# Fitting an antibody to a bacterial antitoxin

The surface this antibody covers is mostly helical, with a few adjoining loops, and mixes exposed hydrophobic side chains with acidic residues and lysines. It belongs to the antitoxin subunit of a bacterial toxin-antitoxin system. All structures and outcomes here come from computation, and no affinity has been measured.

Target sequence: MLQLIDIKLEIDRHIKRIEAILPDIQNWLPLQKEDLDDTEKVKTIDSFIYRFTKIQDKMGEKLFPAVLKEFQEYKPNMPLIDVLNKLEKFELIDNVDMWIDFRKLRNNLTHDYPDNEAEIIETINLSITTYFKMKNIYLKMLNATGVY

Starting antibody Fv: VH: DVQLQESGPSLVKPSQTLSLTCSVTGDSIIRRSMSWIRKFPGNRLEYMGYVFSKDLKSYNPSLKSRISITRDTSKNQYYLDLNSVTTEDTATYYCANSLLVYWGQGTLVTVSA VL: DIVLTQSPATLSVTPGNSVSLSCRASQSLWGMLHWYQQKSHESPRLLIKYANIRTSGIPSRFSGSGSGTDFTLSINSVETEDFGMYFCQQGVSYPDTFGGGTKLEIK

Predicted structure:
């Protein structure tokens, strides 16, 4: 319980920051190639990428194990795949493949694709919708563990 | 100038596989990802799933055992395969980009003996 | 799955009058709801994103409001080209879902 509260505070700081900039990005969607020529948009997009990455990492590395610990289902050094399988069993994520897809998307956001601005743009566009799916999972886990 | 166009058979027999193609012309931004949506008689829409890359796909759980969404980037084409169809799979099928902003015109597929 | 309930199912209006279409979600969407228009023999067209942001090129007579579970699409001074189907859509919880639609028709 106390561990979950500390993890919640960490994630909430990133959520607060990302949601302060999201209205600007939402106005620009769908992003176009020309948007990458606007320095202020690029700064805002880079902030989104940073916060998205931090939220996803903290959920997978800290929140998911801590939630299983509250359910008495966590073993020390439990592989991520086993953590995800148990969360799916508890219906806290839709399926393991969904979270693995979020991680692949997160990795695509952090790689430099020097020759394909269209690829970068579409990765960012997909990440905006993915953020809200991650937030929904986050809030479901807080509710399931009684941490508001 | 982005255009999406669905193609494939308009009639499929029960128990067969429904196979559709989405062809993309114009802006290359859309060519990275594609969603499939269907509209049943009576105007009910169902999100079927998407493909972003070979390794990044997502399927509606209600269809997971029967659906495959793939792509061929060299042809700018995306494919929907739905196995073991029944008359309840009769619908208009659309492809759309990941944000559901650009949609194809839709293709009616009737499943009938 | 998040259920989106649209009402009314059919709305008859004389051109020039204003209307409101309702979408209610089975759980909070925090404003992450989108509105589509589909005219006969056309593909869906995104009108309003994120509850209240008009998509580029959408006339100002369309507006959206709401948060949480209750959302409204308003059309001020309906024009003849506005008749057709209207759908709400959410992407907050997988799978994405749509409302059952409201048919806007001439009175």
């Amino acid at each position: 319980m106390l561990q979950l509260i500390d993890i919640k505070l960490e994630i909430d700081r990133h959520i607060k920051r990302i949601e302060a900039i999201l209205p600007d990005i939402q106005n620009w969607l769908p992003l176009q190639k020309e948007d990458l020529d606007d320095t202020e948009k690029v700064k805002t997009i880079d902030s989104f990428i940073y916060r998205f990455t931090k939220i996803q990492d903290k959920m997978g590395e800290k929140l998911f194990p801590a939630v299983l610990k509250e359910f008495q289902e966590y073993k020390p050094n439990m592989p991520l795949i086993d953590v995800l399988n148990k969360l799916e069993k508890f219906e806290l994520i839709d399926n393991v493949d969904m979270w693995i897809d979020f991680r692949k998307l997160r990795n695509n956001l952090t790689h430099d694709y020097p020759d394909n601005e269209a690829e970068i743009i579409e990765t960012i566009n997909l990440s905006i919708t993915t953020y809200f799916k991650m937030k929904n999972i986050y809030l479901k886990m807080l509710n399931a563990t009684g941490v508001y | 100038d982005v255009q999406l166009q669905e193609s494939g058979p308009s009639l499929v027999k029960p128990s067969q596989t429904l196979s559709l193609t989405c062809s993309v012309t114009g802006d290359s931004i859309i060519r990275r990802s594609m969603s499939w949506i269907r509209k049943f008689p009576g105007n009910r829409l169902e999100y079927m799933g998407y493909v972003f890359s070979k390794d990044l796909k997502s399927y509606n759980p209600s269809l997971k055992s029967r659906i495959s969404i793939t792509r061929d980037t060299s042809k700018n084409q995306y494919y929907l395969d739905l196995n073991s169809v029944t008359t309840e799979d009769t619908a208009t099928y659309y492809c759309a980009n990941s944000l559901l902003v650009y949609w194809g015109q839709g293709t009616l597929v009737t499943v009938s003996a | 799955d998040i259920v989106l309930t649209q009402s009314p199912a059919t709305l008859s209006v004389t051109p020039g009058n204003s209307v409101s279409l309702s979408c209610r979600a089975s759980q909070s969407l925090w404003g992450m709801l989108h509105w589509y228009q589909q005219k006969s023999h056309e593909s869906p067209r995104l009108l309003i994103k994120y509850a209240n942001i008009r998509t580029s090129g959408i006339p100002s007579r369309f507006s959206g409001s709401g948060s949480g579970t209750d959302f409204t699409l308003s059309i001020n001074s309906v024009e003849t080209e506005d008749f057709g189907m209207y759908f709400c859509q959410q992407g907050v919880s997988y799978p994405d879902t749509f409302g059952g639609g409201t048919k806007l028709e001439i009175k």

Residues are numbered sequentially along each chain, without a standard antibody scheme. Each round mutates the best design so far, called the reference, and is compared with it.

## Round 1

Q: How does the starting design respond to light W30D + light R54L?

A: The pair ranks far worse and is dropped. In CDR-L1, light W30 lies against target K135, N136 and L139. Aspartate trades that broad contact for a salt bridge to K135, and heavy I29 also loses target A118. Light position 54, in CDR-L2, has no consistent contact as either residue. Losing the large ring is the likelier cause, though the two mutations are not tested separately.

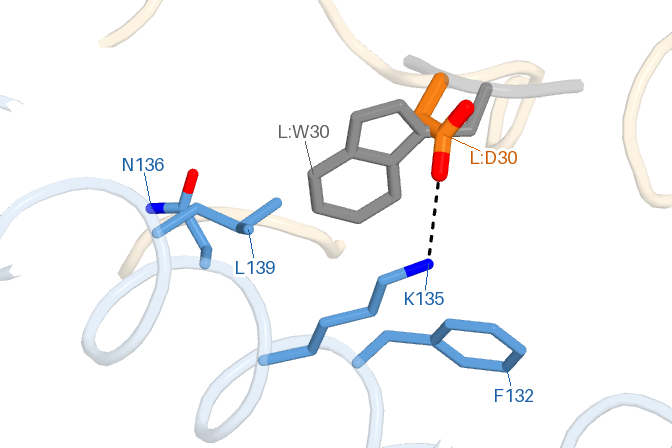
Light W30D beside target F132, K135, N136 and L139, with the old side chain gray, the new one orange and the target blue, as in every close-up. The close-ups each come from a single predicted structure, whose polar contacts are dashed; a bond that most other predictions lack is treated as absent in the text.

## Round 2

Q: What follows from heavy D27Y + heavy L56G?

A: Predicted affinity is much lower, so the reference stands. Heavy D27 in CDR-H1 makes no lasting contact, whereas heavy L56 in CDR-H2 rests on target D101 and L105. Glycine removes that hydrophobic side chain and makes the loop more flexible, which may matter. However, the mutant cannot be placed reliably on the target, so there are no new contacts to show which mutation is responsible.

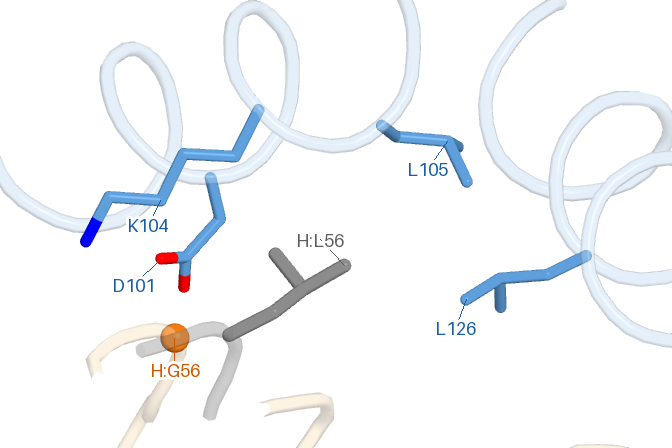
Heavy L56G with target D101, K104, L105 and L126.

## Round 3

Q: What is the effect of heavy S33R + light Y94W?

A: Together they are expected to hurt greatly, and the pair is set aside. In the reference, heavy S33 in CDR-H1 hydrogen-bonds to target E122, and light Y94 in CDR-L3 leans on target K133. Both replacements are larger, so crowding is possible, but the modelled binding position is too uncertain to tell.

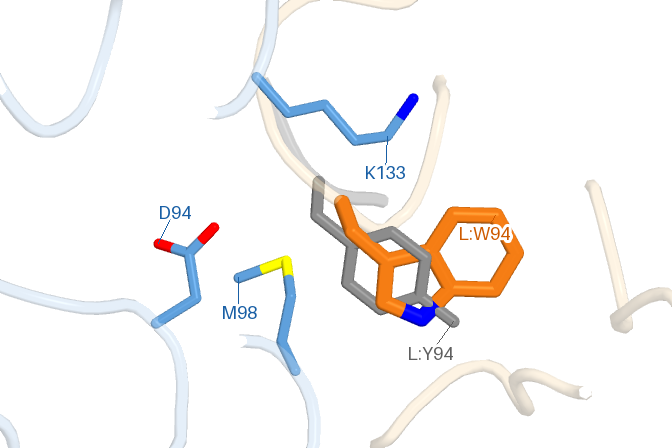
Light Y94W near target D94, M98 and K133.

## Round 4

Q: And light Y94W on its own?

A: It ranks better and becomes the reference. Tryptophan keeps the contact with target K133 and also reaches target M98, although heavy Y50 loses target L126. The wider ring plausibly suits both the methionine and the lysine's hydrocarbon stem. This points to heavy S33R, alone or in combination, as the problem in round 3.

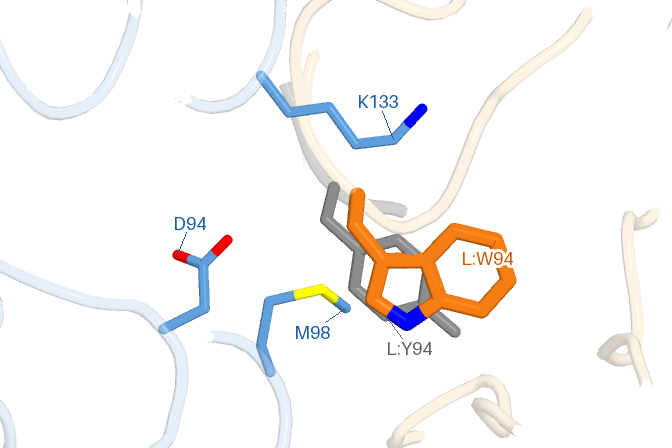
Light Y94W with target D94, M98 and K133.

## Round 5

Q: How does heavy L99H, in CDR-H3, compare?

A: It is predicted to impair binding severely and is not kept. Leucine touches target L29, P30 and N125, while histidine retains only N125. Nearby heavy V101 loses target P30 as well, though light M32 gains target T129. A polar, flat ring is probably a poorer partner than leucine for this hydrophobic stretch of target loop.

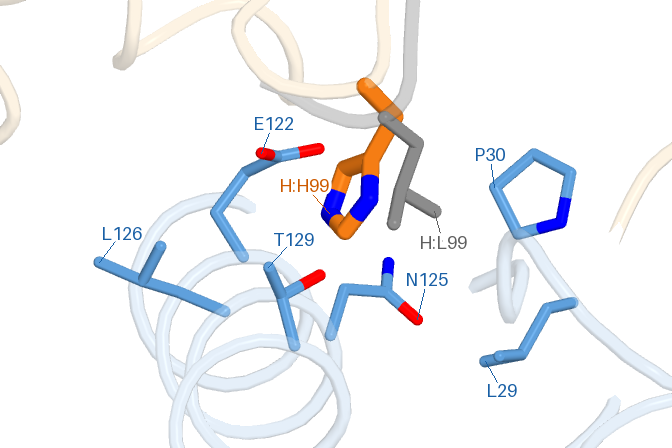
Heavy L99H among target L29, P30, E122, N125, L126 and T129.

## Round 6

Q: What do heavy D55E + light M32A do?

A: They are predicted to improve binding, and both enter the reference. Heavy E55 in CDR-H2 preserves the aspartate's backbone hydrogen bond with target K104 and, being longer, also settles against that lysine. In CDR-L1, light A32 still touches target F132, so methionine's length is unnecessary for that contact. Heavy S33 loses its hydrogen bond to target E122. Either mutation, or both, could account for the gain.

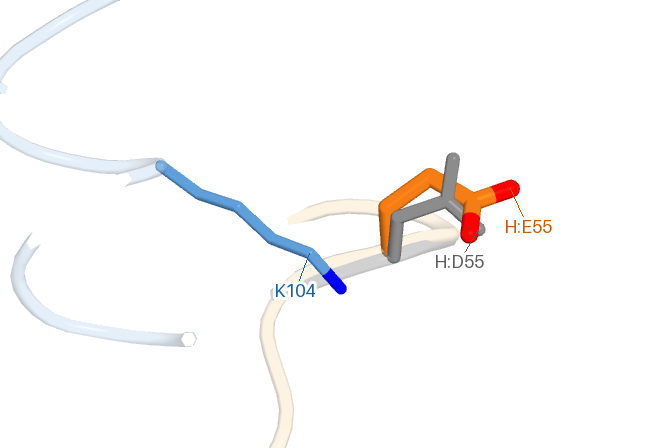
Heavy D55E next to target K104.

## Round 7

Q: Where do heavy S98L + light V92Y leave the design?

A: They rank far worse, and neither is retained. Heavy S98 in CDR-H3 hydrogen-bonds to target E122; leucine cannot, and meets target L126 instead. In CDR-L3, light Y92 adds target F132 to valine's contact with target N136, but light W30 loses both of those partners. The tyrosine may be competing with the tryptophan for space, although the lost hydrogen bond could also explain the result.

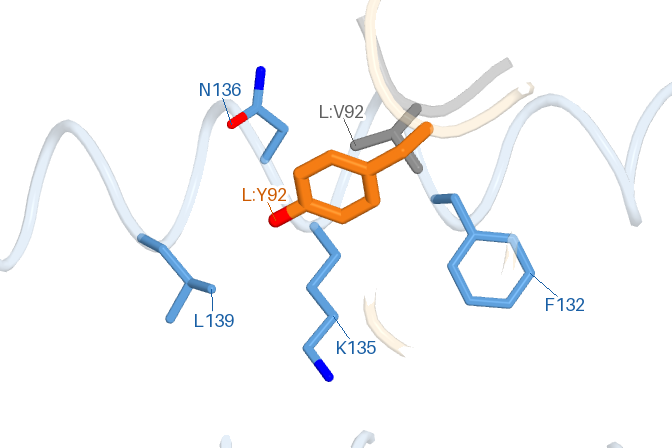
Light V92Y facing target F132, K135, N136 and L139.

## Round 8

Q: What comes of light G31N, in CDR-L1?

A: Predicted affinity is essentially unchanged, so glycine stays. Glycine has no regular partner, while asparagine forms a hydrogen bond to target Q26. Such a bond may bring little because both amides could otherwise bond to water.

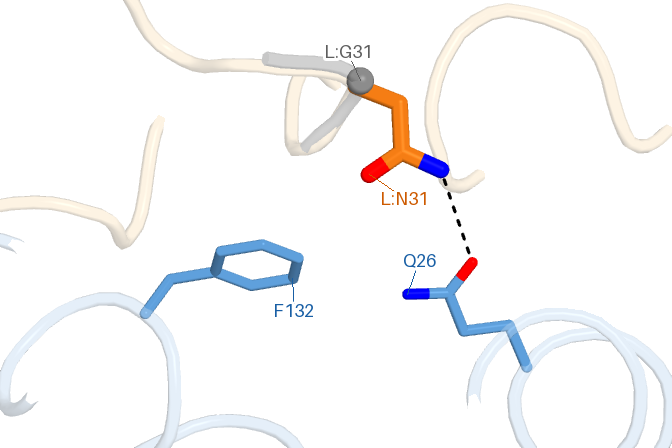
Light G31N near target Q26 and F132.

## Round 9

Q: How does heavy L99H fare on the current reference?

A: It ranks worse again, though less drastically, and leucine remains. This time both residues touch target P30 and N125, so the contacts do not explain the difference. A preference for a nonpolar side chain here would fit both rounds.

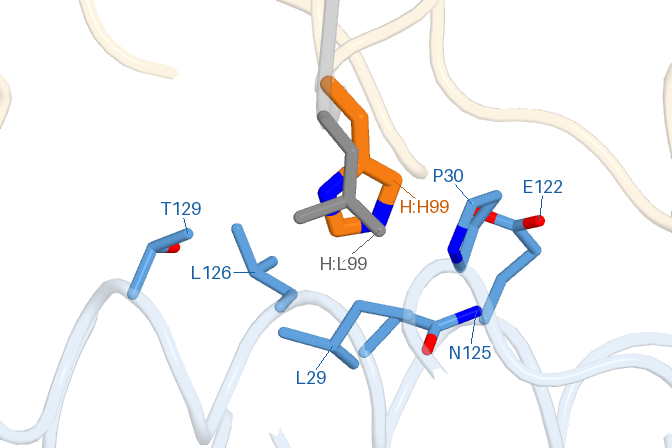
Heavy L99H with target L29, P30, E122, N125, L126 and T129.

## Round 10

Q: What happens with heavy R31G, in CDR-H1?

A: Predicted affinity is higher, making this the new reference. The arginine has no persistent contact, and glycine only grazes target N116, A118, E119 and E122. The gains appear elsewhere: heavy S33 regains its hydrogen bond to target E122 and nestles against it, while heavy framework residue K64 forms a salt bridge with target D97. Removing a bulky side chain, or freeing the backbone, may let the antibody sit more favorably.

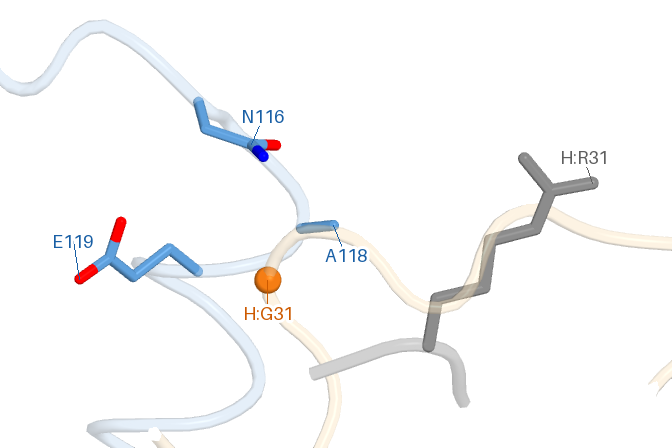
Heavy R31G near target N116, A118 and E119, with the old binder laid onto the new pose.

## Round 11

Q: How does the charge reversal heavy K57E, in CDR-H2, play out?

A: It ranks about the same and is not carried forward. Lysine and glutamate each merely brush target D101. Charge might seem important beside an aspartate, but this position is probably too loosely engaged for it to count.

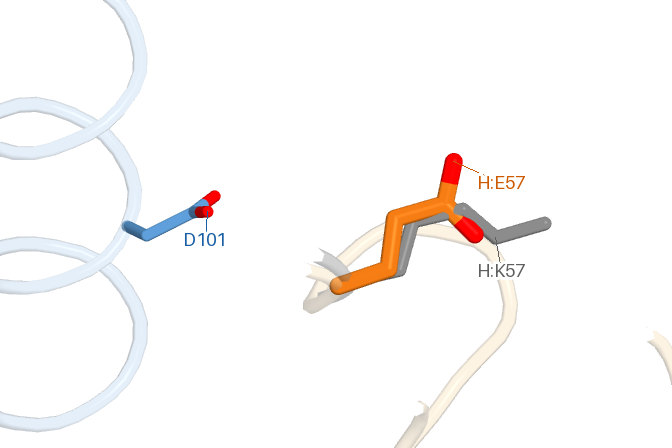
Heavy K57E beside target D101.

## Round 12

Q: What results from heavy S33V + light V92S?

A: The combination is expected to hurt, so the reference holds. Heavy V33 keeps the backbone hydrogen bond and close contact with target E122 but lacks serine's bonding hydroxyl. Light S92 only skims target N136, which valine rests against. Heavy R32 and S98 pick up polar contacts with E122, and heavy Y50 gains target L126. Meanwhile, heavy F52 loses target L105 and L126, and light W30 loses target F132. The lost hydrophobic contacts may outweigh the gains, but neither mutation can be singled out.

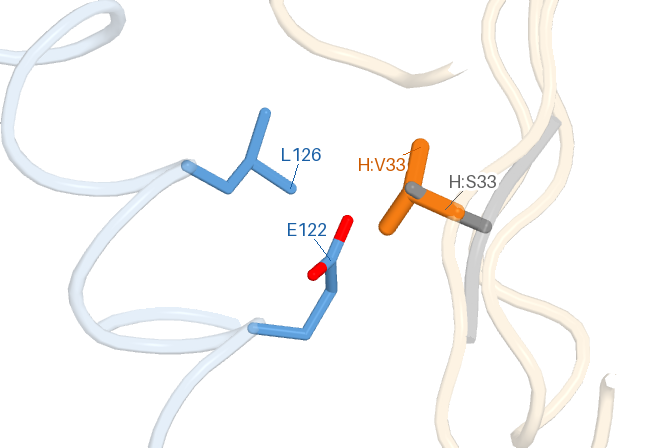
Heavy S33V with target E122 and L126.

## Round 13

Q: What does light D96G, in CDR-L3, do?

A: It is predicted to impair binding and is discarded. Aspartate forms a salt bridge with target K133, and glycine offers no replacement. The backbone hydrogen bond from light G91 to K133 also disappears. Heavy F52 loses target L105 and light W30 loses target F132, while heavy L99 gains target L29. The salt bridge seems to help hold the surrounding interface in place.

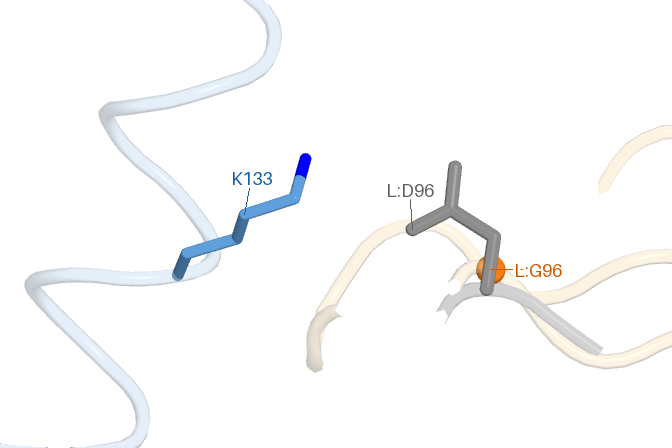
Light D96G next to target K133.

## Round 14

Q: How does heavy Y102F, in CDR-H3, compare?

A: It makes no clear difference to the ranking, and tyrosine is kept. Tyrosine only just reaches target P30 and Q32, and phenylalanine has no consistent contact. The hydroxyl appears to contribute little at this edge of the interface.

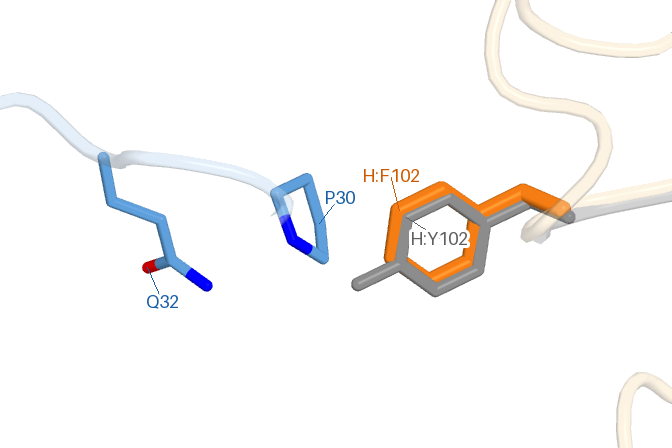
Heavy Y102F near target P30 and Q32.

## The overall best design

The design from round 10 is the best, carrying light Y94W + heavy D55E + light M32A + heavy R31G. It ranks far better than the start, and its interface is predicted with confidence.

Final sequence: VH: DVQLQESGPSLVKPSQTLSLTCSVTGDSIIGRSMSWIRKFPGNRLEYMGYVFSKELKSYNPSLKSRISITRDTSKNQYYLDLNSVTTEDTATYYCANSLLVYWGQGTLVTVSA VL: DIVLTQSPATLSVTPGNSVSLSCRASQSLWGALHWYQQKSHESPRLLIKYANIRTSGIPSRFSGSGSGTDFTLSINSVETEDFGMYFCQQGVSWPDTFGGGTKLEIK

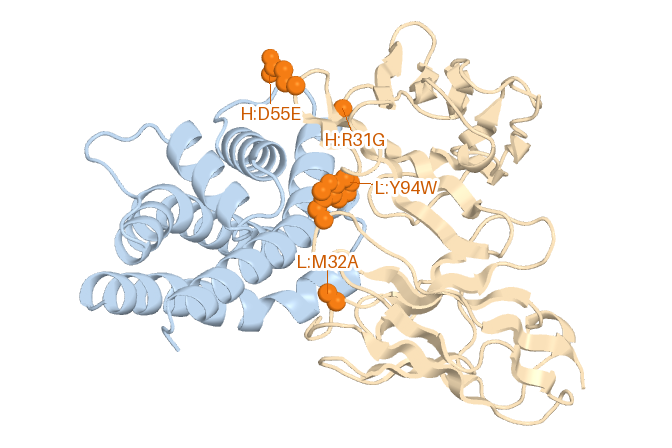
The whole final complex, with the target pale blue, the binder pale orange and side chains that differ from the start as orange spheres.

## What this target wants

Around target K133, the predictions favor an acidic partner at light 96 and a broad aromatic ring at light 94 that also covers target M98. They favor a nonpolar side chain at heavy 99, beside target P30, and glycine over arginine at heavy 31.

Evidence from paired mutations is less direct. It supports tryptophan at light 30 across target F132, K135, N136 and L139, with a modest valine at light 92 and room for alanine at light 32. It also supports small hydroxyl residues at heavy 33 and 98 near target E122, and glutamate at heavy 55 with leucine at heavy 56 along target K104 and L105. Heavy F52, never mutated, supplies an aromatic face for target L105 and L126.

The predictions discourage exchanging broad hydrophobic contact for a salt bridge, adding bulk that may displace a neighbor, and leaving target K133 without its acidic partner. The peripheral mutations tried at light 31, heavy 57 and heavy 102 offer no expected gain.